# Substitutions in a minibinder against a DUF930 domain-containing protein

The target is a DUF930 domain-containing protein from Hyphomicrobiales.

Target sequence: MIKTWSLAALALLSALPAHALDAHIVRQLDALAPDERREQRCDIEAMDRIKKDNKGEFKPDKVIAYTFSQPVEDGNAIRAPGAVFRSAGDWYRLKYKCETGDKGLEVMSFDYKIGSKVPREEWEKYYLYD

Starting binder sequence: MTAEEVNNVLKNGLREGRETILKLIEKYGAKVDLELAKFIFSNQFFRAKQRLGNEGYPPEEVEEKAFEEAIKVAESFVKGLKKMEEQ

The two are predicted to dock like this:
């Protein structure tokens, strides 16, 4: 029998879990240590902003802050100049600066710049996957 | 090793992490958003792999040590959620 509907439903479900700004998700981050909490919160903010700001061109489902260089933490701010995000099975370079409140939950400011697609031949070196 | 083979090894580590997280959730009886727990695990897993690789550890040690580090974070997260439920 035809299973095409099952494949479509699986694709939709895989996209939905990347929506991370629901209040209950943010509340669960409170269970992390503050530094880890801020890092996860900022990655989630990056995914939401990239999705929202680019007219649907991107549907991010992963952000990695440290692929090309380690992020720099300064107080409640994280600068991630060597980040990447995955969208539709491709990886893109990303720079972001994220400032949170003292608890690492509220995002006070978020700025970013999308760079070039990461060539497939670089994926192994930087532990990227599809 | 081909890019496809590297991708499969990475996917296997993520699958094992997901299975372990499900066991942790059951063990502690916490109400956990599974996709968030998987996201936290994977970020810690890849962060540790890059750091350990840069420190010169052999690839198989990198995979094992990174998995252990990431699972410890995931377990602390699940336990923390259970504590919050009990307050």
């Amino acid at each position: 029998m035809i299973k095409t509907w099952s494949l479509a439903a699986l694709a939709l479900l895989s996209a939905l879990p990347a929506h991370a700004l629901d209040a209950h998700i943010v509340r669960q981050l409170d269970a992390l240590a503050p530094d880890e909490r801020r890092e996860q919160r900022c990655d989630i903010e990056a995914m939401d902003r990239i999705k929202k700001d680019n007219k649907g061109e991107f549907k991010p489902d992963k952000v990695i802050a440290y692929t090309f260089s380690q992020p720099v933490e300064d107080g409640n701010a994280i600068r991630a100049p060597g980040a990447v995000f995955r969208s539709a099975g491709d990886w893109y370079r990303l720079k972001y600066k994220c400032e949170t409140g003292d608890k690492g939950l509220e995002v006070m400011s978020f700025d970013y710049k999308i760079g070039s697609k990461v060539p497939r031949e670089e994926w192994e070196k930087y532990y990227l996957y599809d | 090793m081909t890019a496809e083979e590297v991708n499969n090894v990475l996917k296997n580590g993520l699958r094992e992490g997901r299975e372990t997280i499900l066991k942790l959730i059951e063990k502690y009886g916490a109400k956990v958003d599974l996709e968030l727990a998987k996201f936290i695990f994977s970020n810690q897993f890849f962060r540790a792999k890059q750091r350990l690789g840069n420190e010169g550890y052999p690839p198989e040690e990198v995979e094992e040590k990174a998995f252990e580090e990431a699972i410890k974070v995931a377990e602390s997260f699940v336990k923390g959620l259970k504590k919050m439920e009990e307050q």

Every structure and binding outcome described here comes from computation rather than from experiment.

## The aromatic contacts

The first mutant is F46H+L81V. In the starting binder, F46 of helix 2 lies against target I64, Y66 and Y129, while L81 of helix 3 meets target Q28 and A31. If tested, this mutant is expected to come out ahead of the starting design, and it becomes the incumbent, the best design so far and the basis for further substitutions. H46 keeps I64 and Y129 and adds a hydrogen bond to the backbone of target Y127, while V81 touches only Q28. A ring that can both pack and hydrogen-bond may suit this site, but neither substitution can be credited alone.

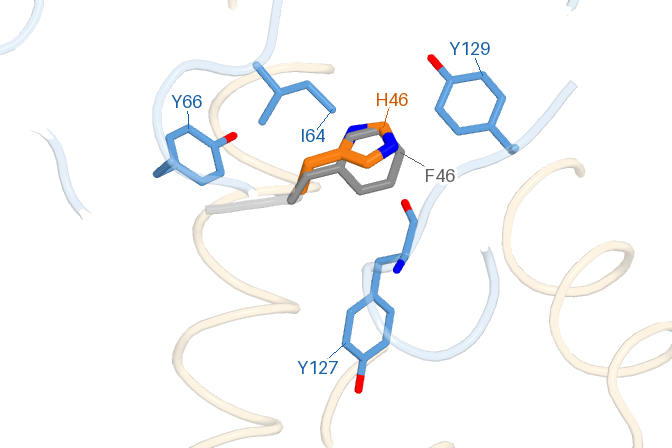
F46H is shown with the old side chain in gray, the new one in orange, and target I64, Y66, Y127 and Y129 in blue. Throughout, dashed lines are the polar contacts of just the one model drawn; the discussion ignores those that don't recur across predictions.

F77I replaces a helix 3 ring that rests on target Q28, A31 and L32. Against the target, it makes for a far worse predicted binder, and F77 is retained. The mutant cannot be placed reliably on the target. A plausible reading is that the smaller, branched isoleucine fails to cover the surface spanned by the ring.

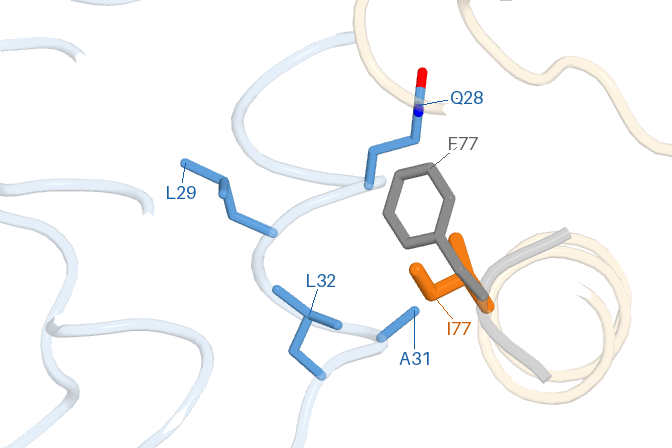
F77I is shown with target Q28, L29, A31 and L32.

L10F enlarges a helix 1 leucine that touches target Y127 and Y129. The prediction is essentially no effect on binding, so the incumbent stands. F10 contacts only Y129, and binder N43 no longer packs against target Q40. The added ring appears to offer nothing beyond what leucine supplies.

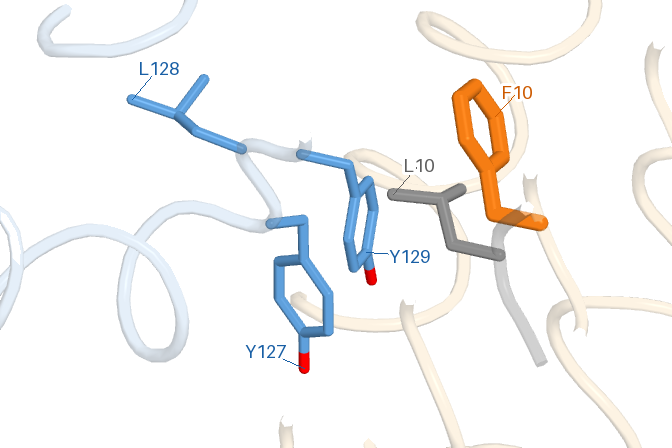
L10F is shown with target Y127, L128 and Y129.

H46W exchanges the binder histidine that contacts target I64, Y129 and the Y127 backbone. This mutant is modelled to bind the target worse, and H46 stays. Tryptophan touches only Y127, without the hydrogen bond, and the salt bridge from binder K11 to target D130 disappears. The indole is probably too large for a space that accepts a single ring.

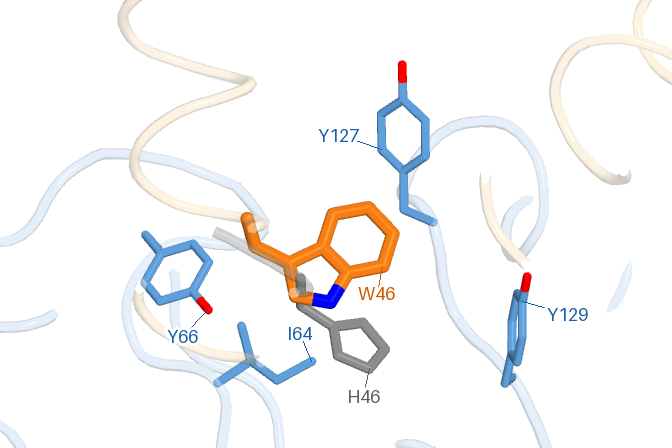
H46W is shown with target I64, Y66, Y127 and Y129.

## The face of the target's helices and the Y66 loop

R47K alters a helix 2 arginine that forms salt bridges with target E36 and E39 and meets target Y66 through packing and a backbone hydrogen bond. With R47K on the binder, computed binding is flat against the incumbent, which is kept. Lysine preserves the E39 and Y66 contacts but not E36, amid small rearrangements elsewhere. The E36 bridge thus seems dispensable.

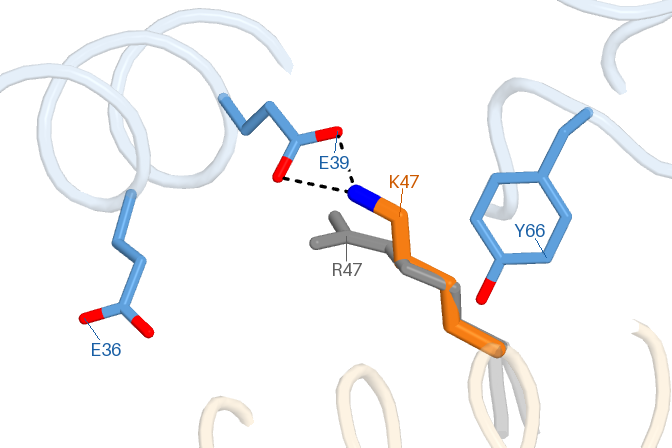
R47K is shown with target E36, E39 and Y66.

M84R changes a methionine near the end of helix 3 that lies against target R27, D30 and A31. Should it be adopted, the target is predicted to be held about equally tightly, so M84 remains. Arginine gives up R27 but forms a salt bridge with D30 and a hydrogen bond to its backbone. These polar gains may merely repay the cost of drawing charged groups out of water.

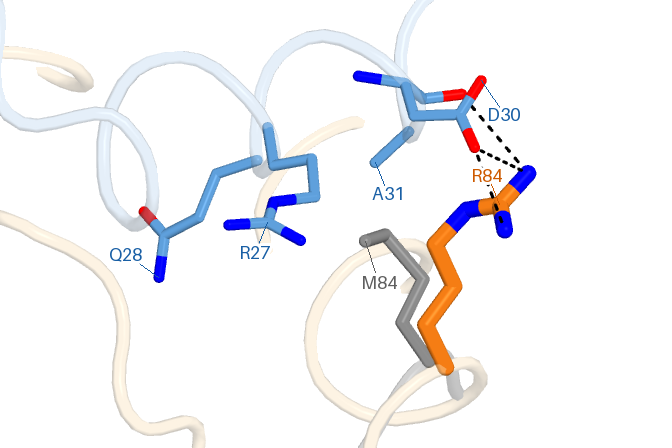
M84R is shown with target R27, Q28, D30 and A31.

R47M removes the charge from the binder arginine that pairs with target E36 and E39 and leans on Y66. If tested, it is expected to come out level with the incumbent, and it is not carried forward. Methionine still touches Y66, but the salt bridges go, as do hydrogen bonds from binder N43 to target Y66 and binder Q44 to target E36. In this background, packing against the tyrosine may suffice.

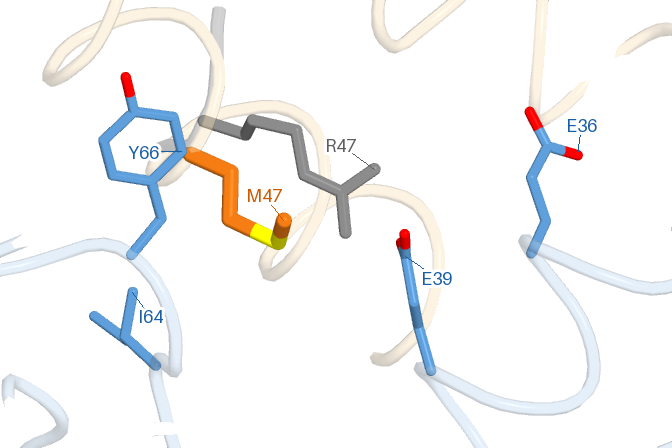
R47M is shown with target E36, E39, I64 and Y66.

R18L+L36Y alters R18 of helix 1, which only grazes target L12, and L36 of helix 2, which sits against target I25 and L29. The pair makes for a far worse predicted binder and is discarded. No dependable bound arrangement emerges. A bulky, partly polar tyrosine may fit poorly against those aliphatic residues, although R18L could also contribute.

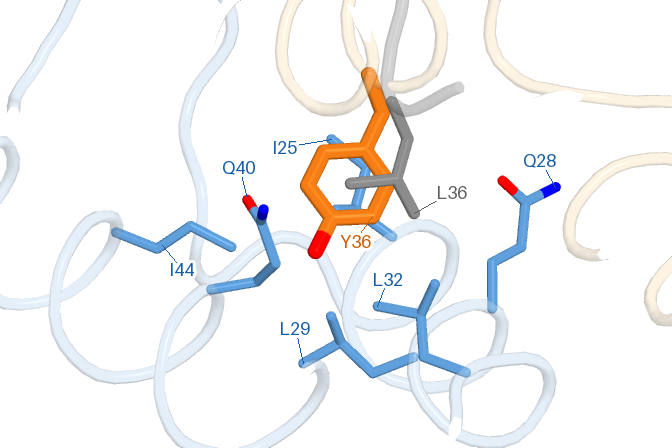
L36Y is shown with target I25, Q28, L29, L32, Q40 and I44.

Q50K replaces a helix 2 glutamine that touches target Y66 and hydrogen-bonds to the backbone of target T67. The predicted effect on binding is negligible, and Q50 is kept. Lysine preserves the T67 bond and packs against target Y127 instead of Y66, while binder N43 gains a hydrogen bond to target K62. One tyrosine contact seems to be traded for another of similar value.

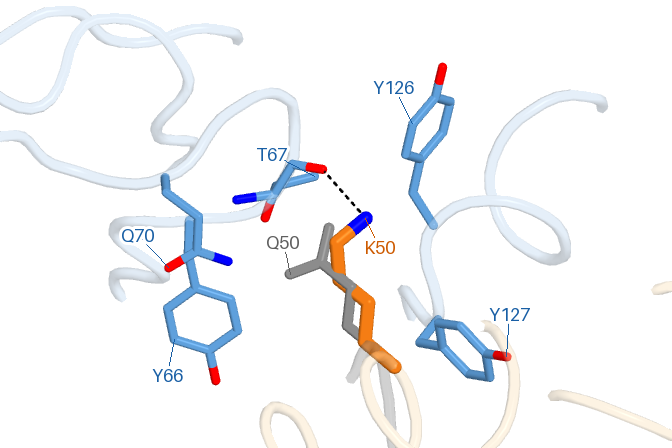
Q50K is shown with target Y66, T67, Q70, Y126 and Y127.

R47S shortens the binder side chain that reaches target E36, E39 and Y66. This mutant is modelled to bind about the same, leaving the incumbent in place. Serine still touches Y66, but the salt bridges vanish, along with the backbone hydrogen bonds linking binder positions 43 and 47 to that tyrosine. Taken with the lysine and methionine results, this suggests that neither charge nor length matters much here in this incumbent.

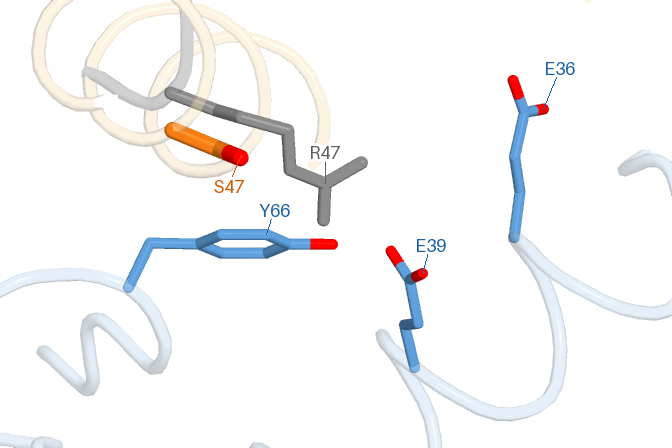
R47S is shown with target E36, E39 and Y66.

E35D+L36K changes neighbours in helix 2, where E35 contacts target L16 and L36 contacts target I25 and L29. With both on the binder, predicted binding is sharply down against the incumbent, and neither is kept. The mutant's position on the target is uncertain. A charge on a hydrophobic patch is the likelier cause, which would agree with the other L36 mutant, but neither mutant isolates that position.

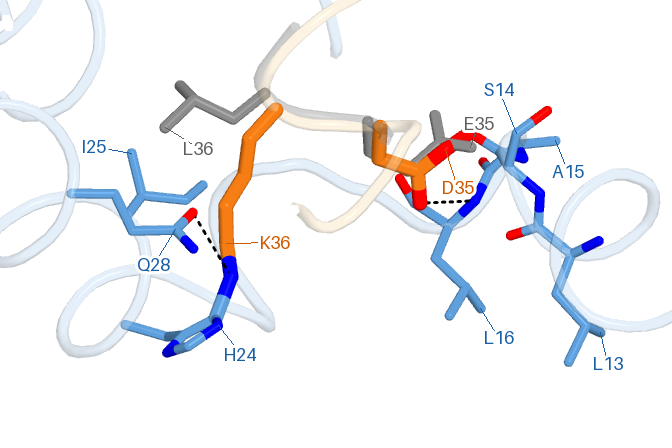
E35D+L36K is shown with target residues including L16, H24, I25 and Q28.

F39L trims a helix 2 ring that contacts target L16, Q40, D43, I44 and M47. With this substitution, the target is expected to be held more tightly, and the mutant becomes the incumbent. L39 touches only target M47. Binder N43 leaves target Q40 and gains a hydrogen bond to target Y66, while binder D33 loses one to target H19. The sparser contacts do not explain the gain, though a smaller side chain may let the helix settle with less crowding.

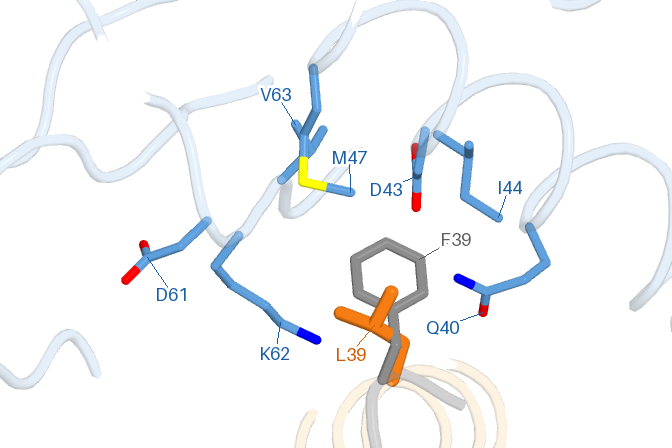
F39L is shown with target residues including Q40, D43, I44, M47 and K62.

R47M is now made alongside L39, where binder R47 pairs with target E39 and contacts target Y66. If tested, this mutant is predicted to fall behind the incumbent, so R47 stays. Methionine keeps the Y66 contacts but forfeits the salt bridge; binder H46 gains contact with Y66, and binder N7 parts from target Y129. Because the same substitution is neutral alongside F39, the charge may matter more once packing at position 39 is reduced.

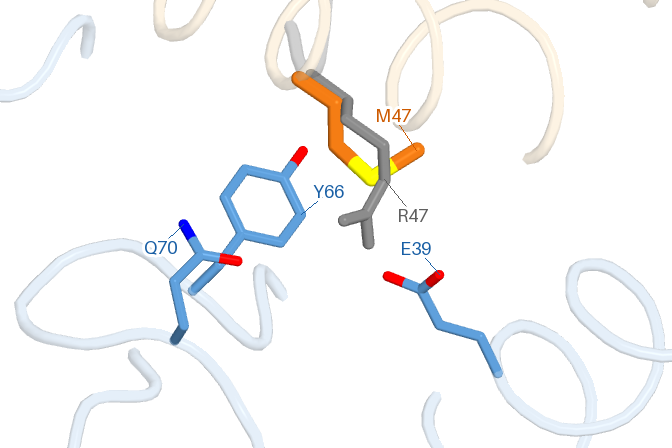
R47M is shown with target E39, Y66 and Q70.

## The Q28 to L32 patch and the target's C-terminal tail

D33A+M84F alters the binder's loop residue D33, which touches target I25 and shares a backbone hydrogen bond with target Q28, and M84, which meets target R27, D30 and A31. The combination makes for a far worse predicted binder and is dropped. No trustworthy complex is obtained. Aspartate may stabilise the start of helix 2, or a rigid ring may fit badly at position 84; the effects cannot be separated.

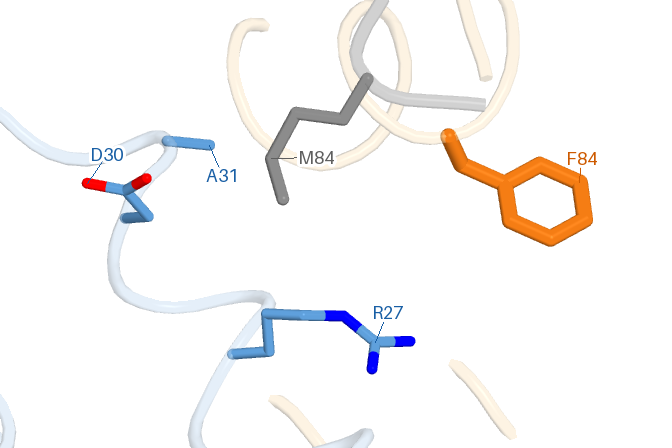
M84F is shown with target R27, D30 and A31, with the mutant laid onto the earlier design's pose.

V81M lengthens the helix 3 valine that touches target Q28. The prediction is a large reduction in binding, and V81 is retained. Methionine also reaches target A31, as the original leucine does, but the backbone hydrogen bond between binder K31 and Q28 is lost. The longer side chain may hold the binder's loop away from the target helix.

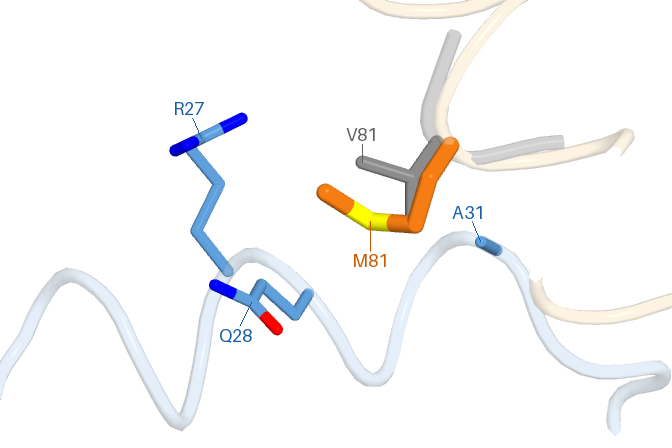
V81M is shown with target R27, Q28 and A31.

L10F is next made in the L39 background, with binder L10 still against target Y127 and Y129. The mutant is modelled to bind about as well as the incumbent and is not adopted. F10 again touches only Y129. Binder Q50 gains a hydrogen bond to the target Y66 backbone, while binder N7 loses one to target D130 and binder M84 leaves target D30. Either hydrophobic side chain appears adequate at position 10.

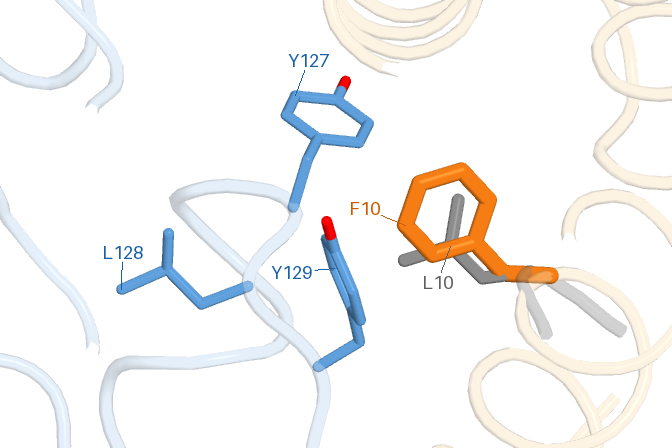
L10F is shown beside target Y127, L128 and Y129.

I40R replaces a helix 2 isoleucine lying against target L32 and Q40. With I40R on the binder, computed binding is far below that of the incumbent, which stands. Arginine keeps L32 and forms a salt bridge with target E36, and binder S42 and N43 gain hydrogen bonds to target Y129 and K62, respectively. However, binder L39 loses target M47, and N43 loses its bond to target Y66. The new polar contacts apparently cannot replace compact hydrophobic packing.

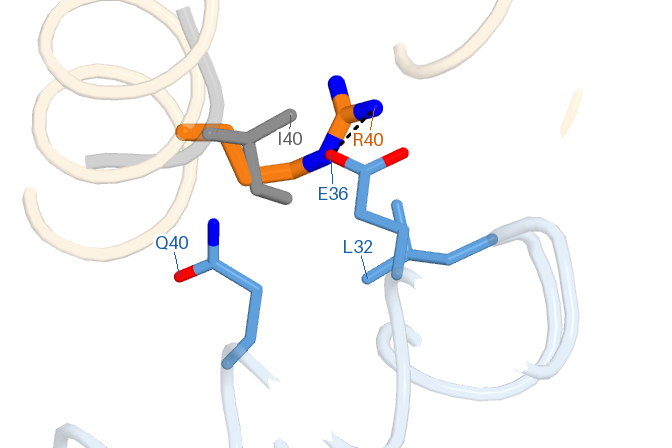
I40R is shown with target L32, E36 and Q40.

K11R+V81T alters K11 of helix 1, which pairs with target D130, and V81 of helix 3, which touches target Q28. Should the pair be adopted, the target is predicted to be held more weakly, so both are set aside. Each new residue keeps its predecessor's contact, and binder Q50 gains a hydrogen bond to the target Y66 backbone, so the contacts do not explain the decline. Partial burial of the threonine hydroxyl is one possibility, but K11R cannot be excluded.

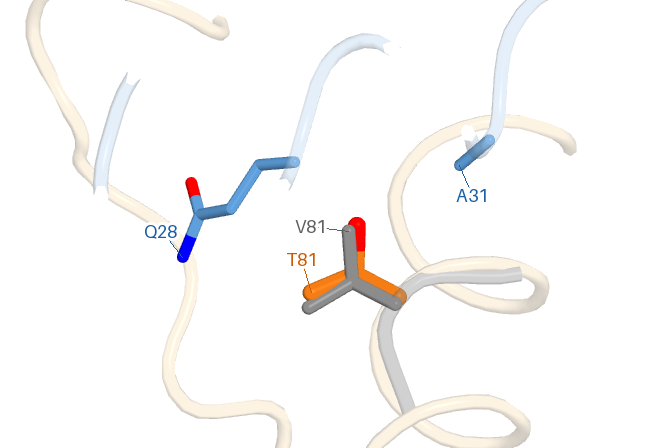
V81T is shown with target Q28 and A31.

K49V replaces a helix 2 lysine that only brushes target Y127. If tested, it is expected to come out far ahead of the incumbent, which it replaces. Valine packs against Y127, and the helix 1 contacts shift. Binder V6 moves from target E124 to Y127, binder A3 takes up E124, binder N7 packs against target D130 instead of Y129, and binder K11 loses its salt bridge. A small nonpolar side chain probably gives the tyrosine ring a better seat than a flexible, charged one.

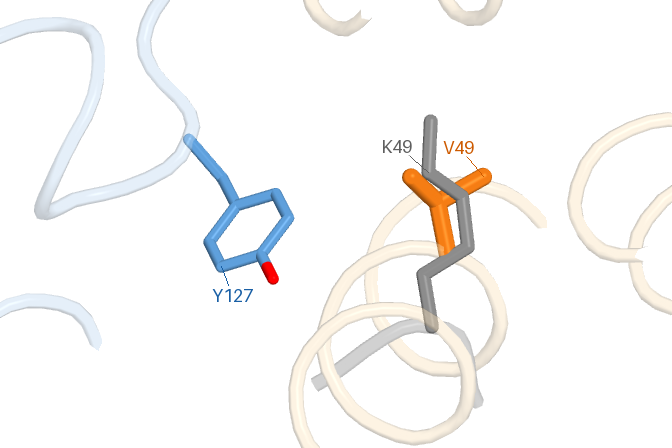
K49V is shown with target Y127.

## The interface as a whole

The best design overall is F39L+H46-bearing: relative to the start it carries F39L+F46H+K49V+L81V. Its complex is modelled with confidence, and it is predicted to bind far better than the starting design.

Final binder sequence: MTAEEVNNVLKNGLREGRETILKLIEKYGAKVDLELAKLIFSNQFHRAVQRLGNEGYPPEEVEEKAFEEAIKVAESFVKGVKKMEEQ

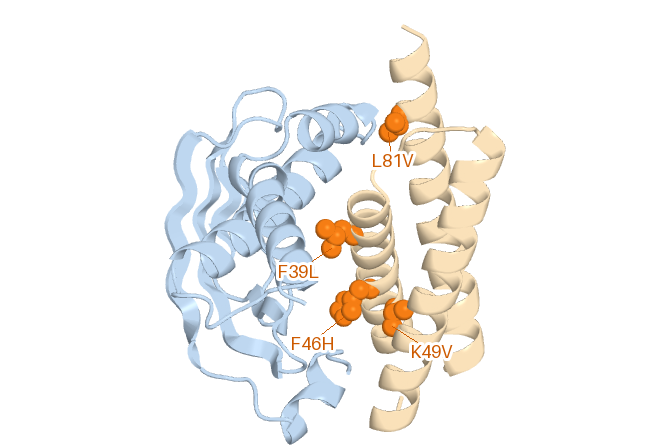
The whole final complex is shown with the target in pale blue, the binder in pale orange, and side chains that differ from the start as orange spheres.

At the target's tyrosines, Y66, Y127 and Y129, the predictions favor compact binder side chains. The clearest case is valine rather than lysine at position 49, facing Y127. Position 46 is better served by histidine, which both packs and hydrogen-bonds, than by tryptophan, whereas position 10 accepts leucine or phenylalanine.

Along the target's helices, the predictions favor a hydrophobic surface built from binder L36, I40 and F77, with leucine rather than phenylalanine at 39 and valine at 81. The support for keeping binder L36 and D33 comes only from paired substitutions. Binder positions 50 and 84 tolerate a positive charge without benefit, and R47, facing target E39, is worth keeping once L39 is present.

The predictions disfavor losing the ring at binder position 77, adding bulk at 46 or 81, and placing a charge at 40 or, probably, 36. Overall, they favor closely fitted nonpolar packing over larger side chains or additional salt bridges.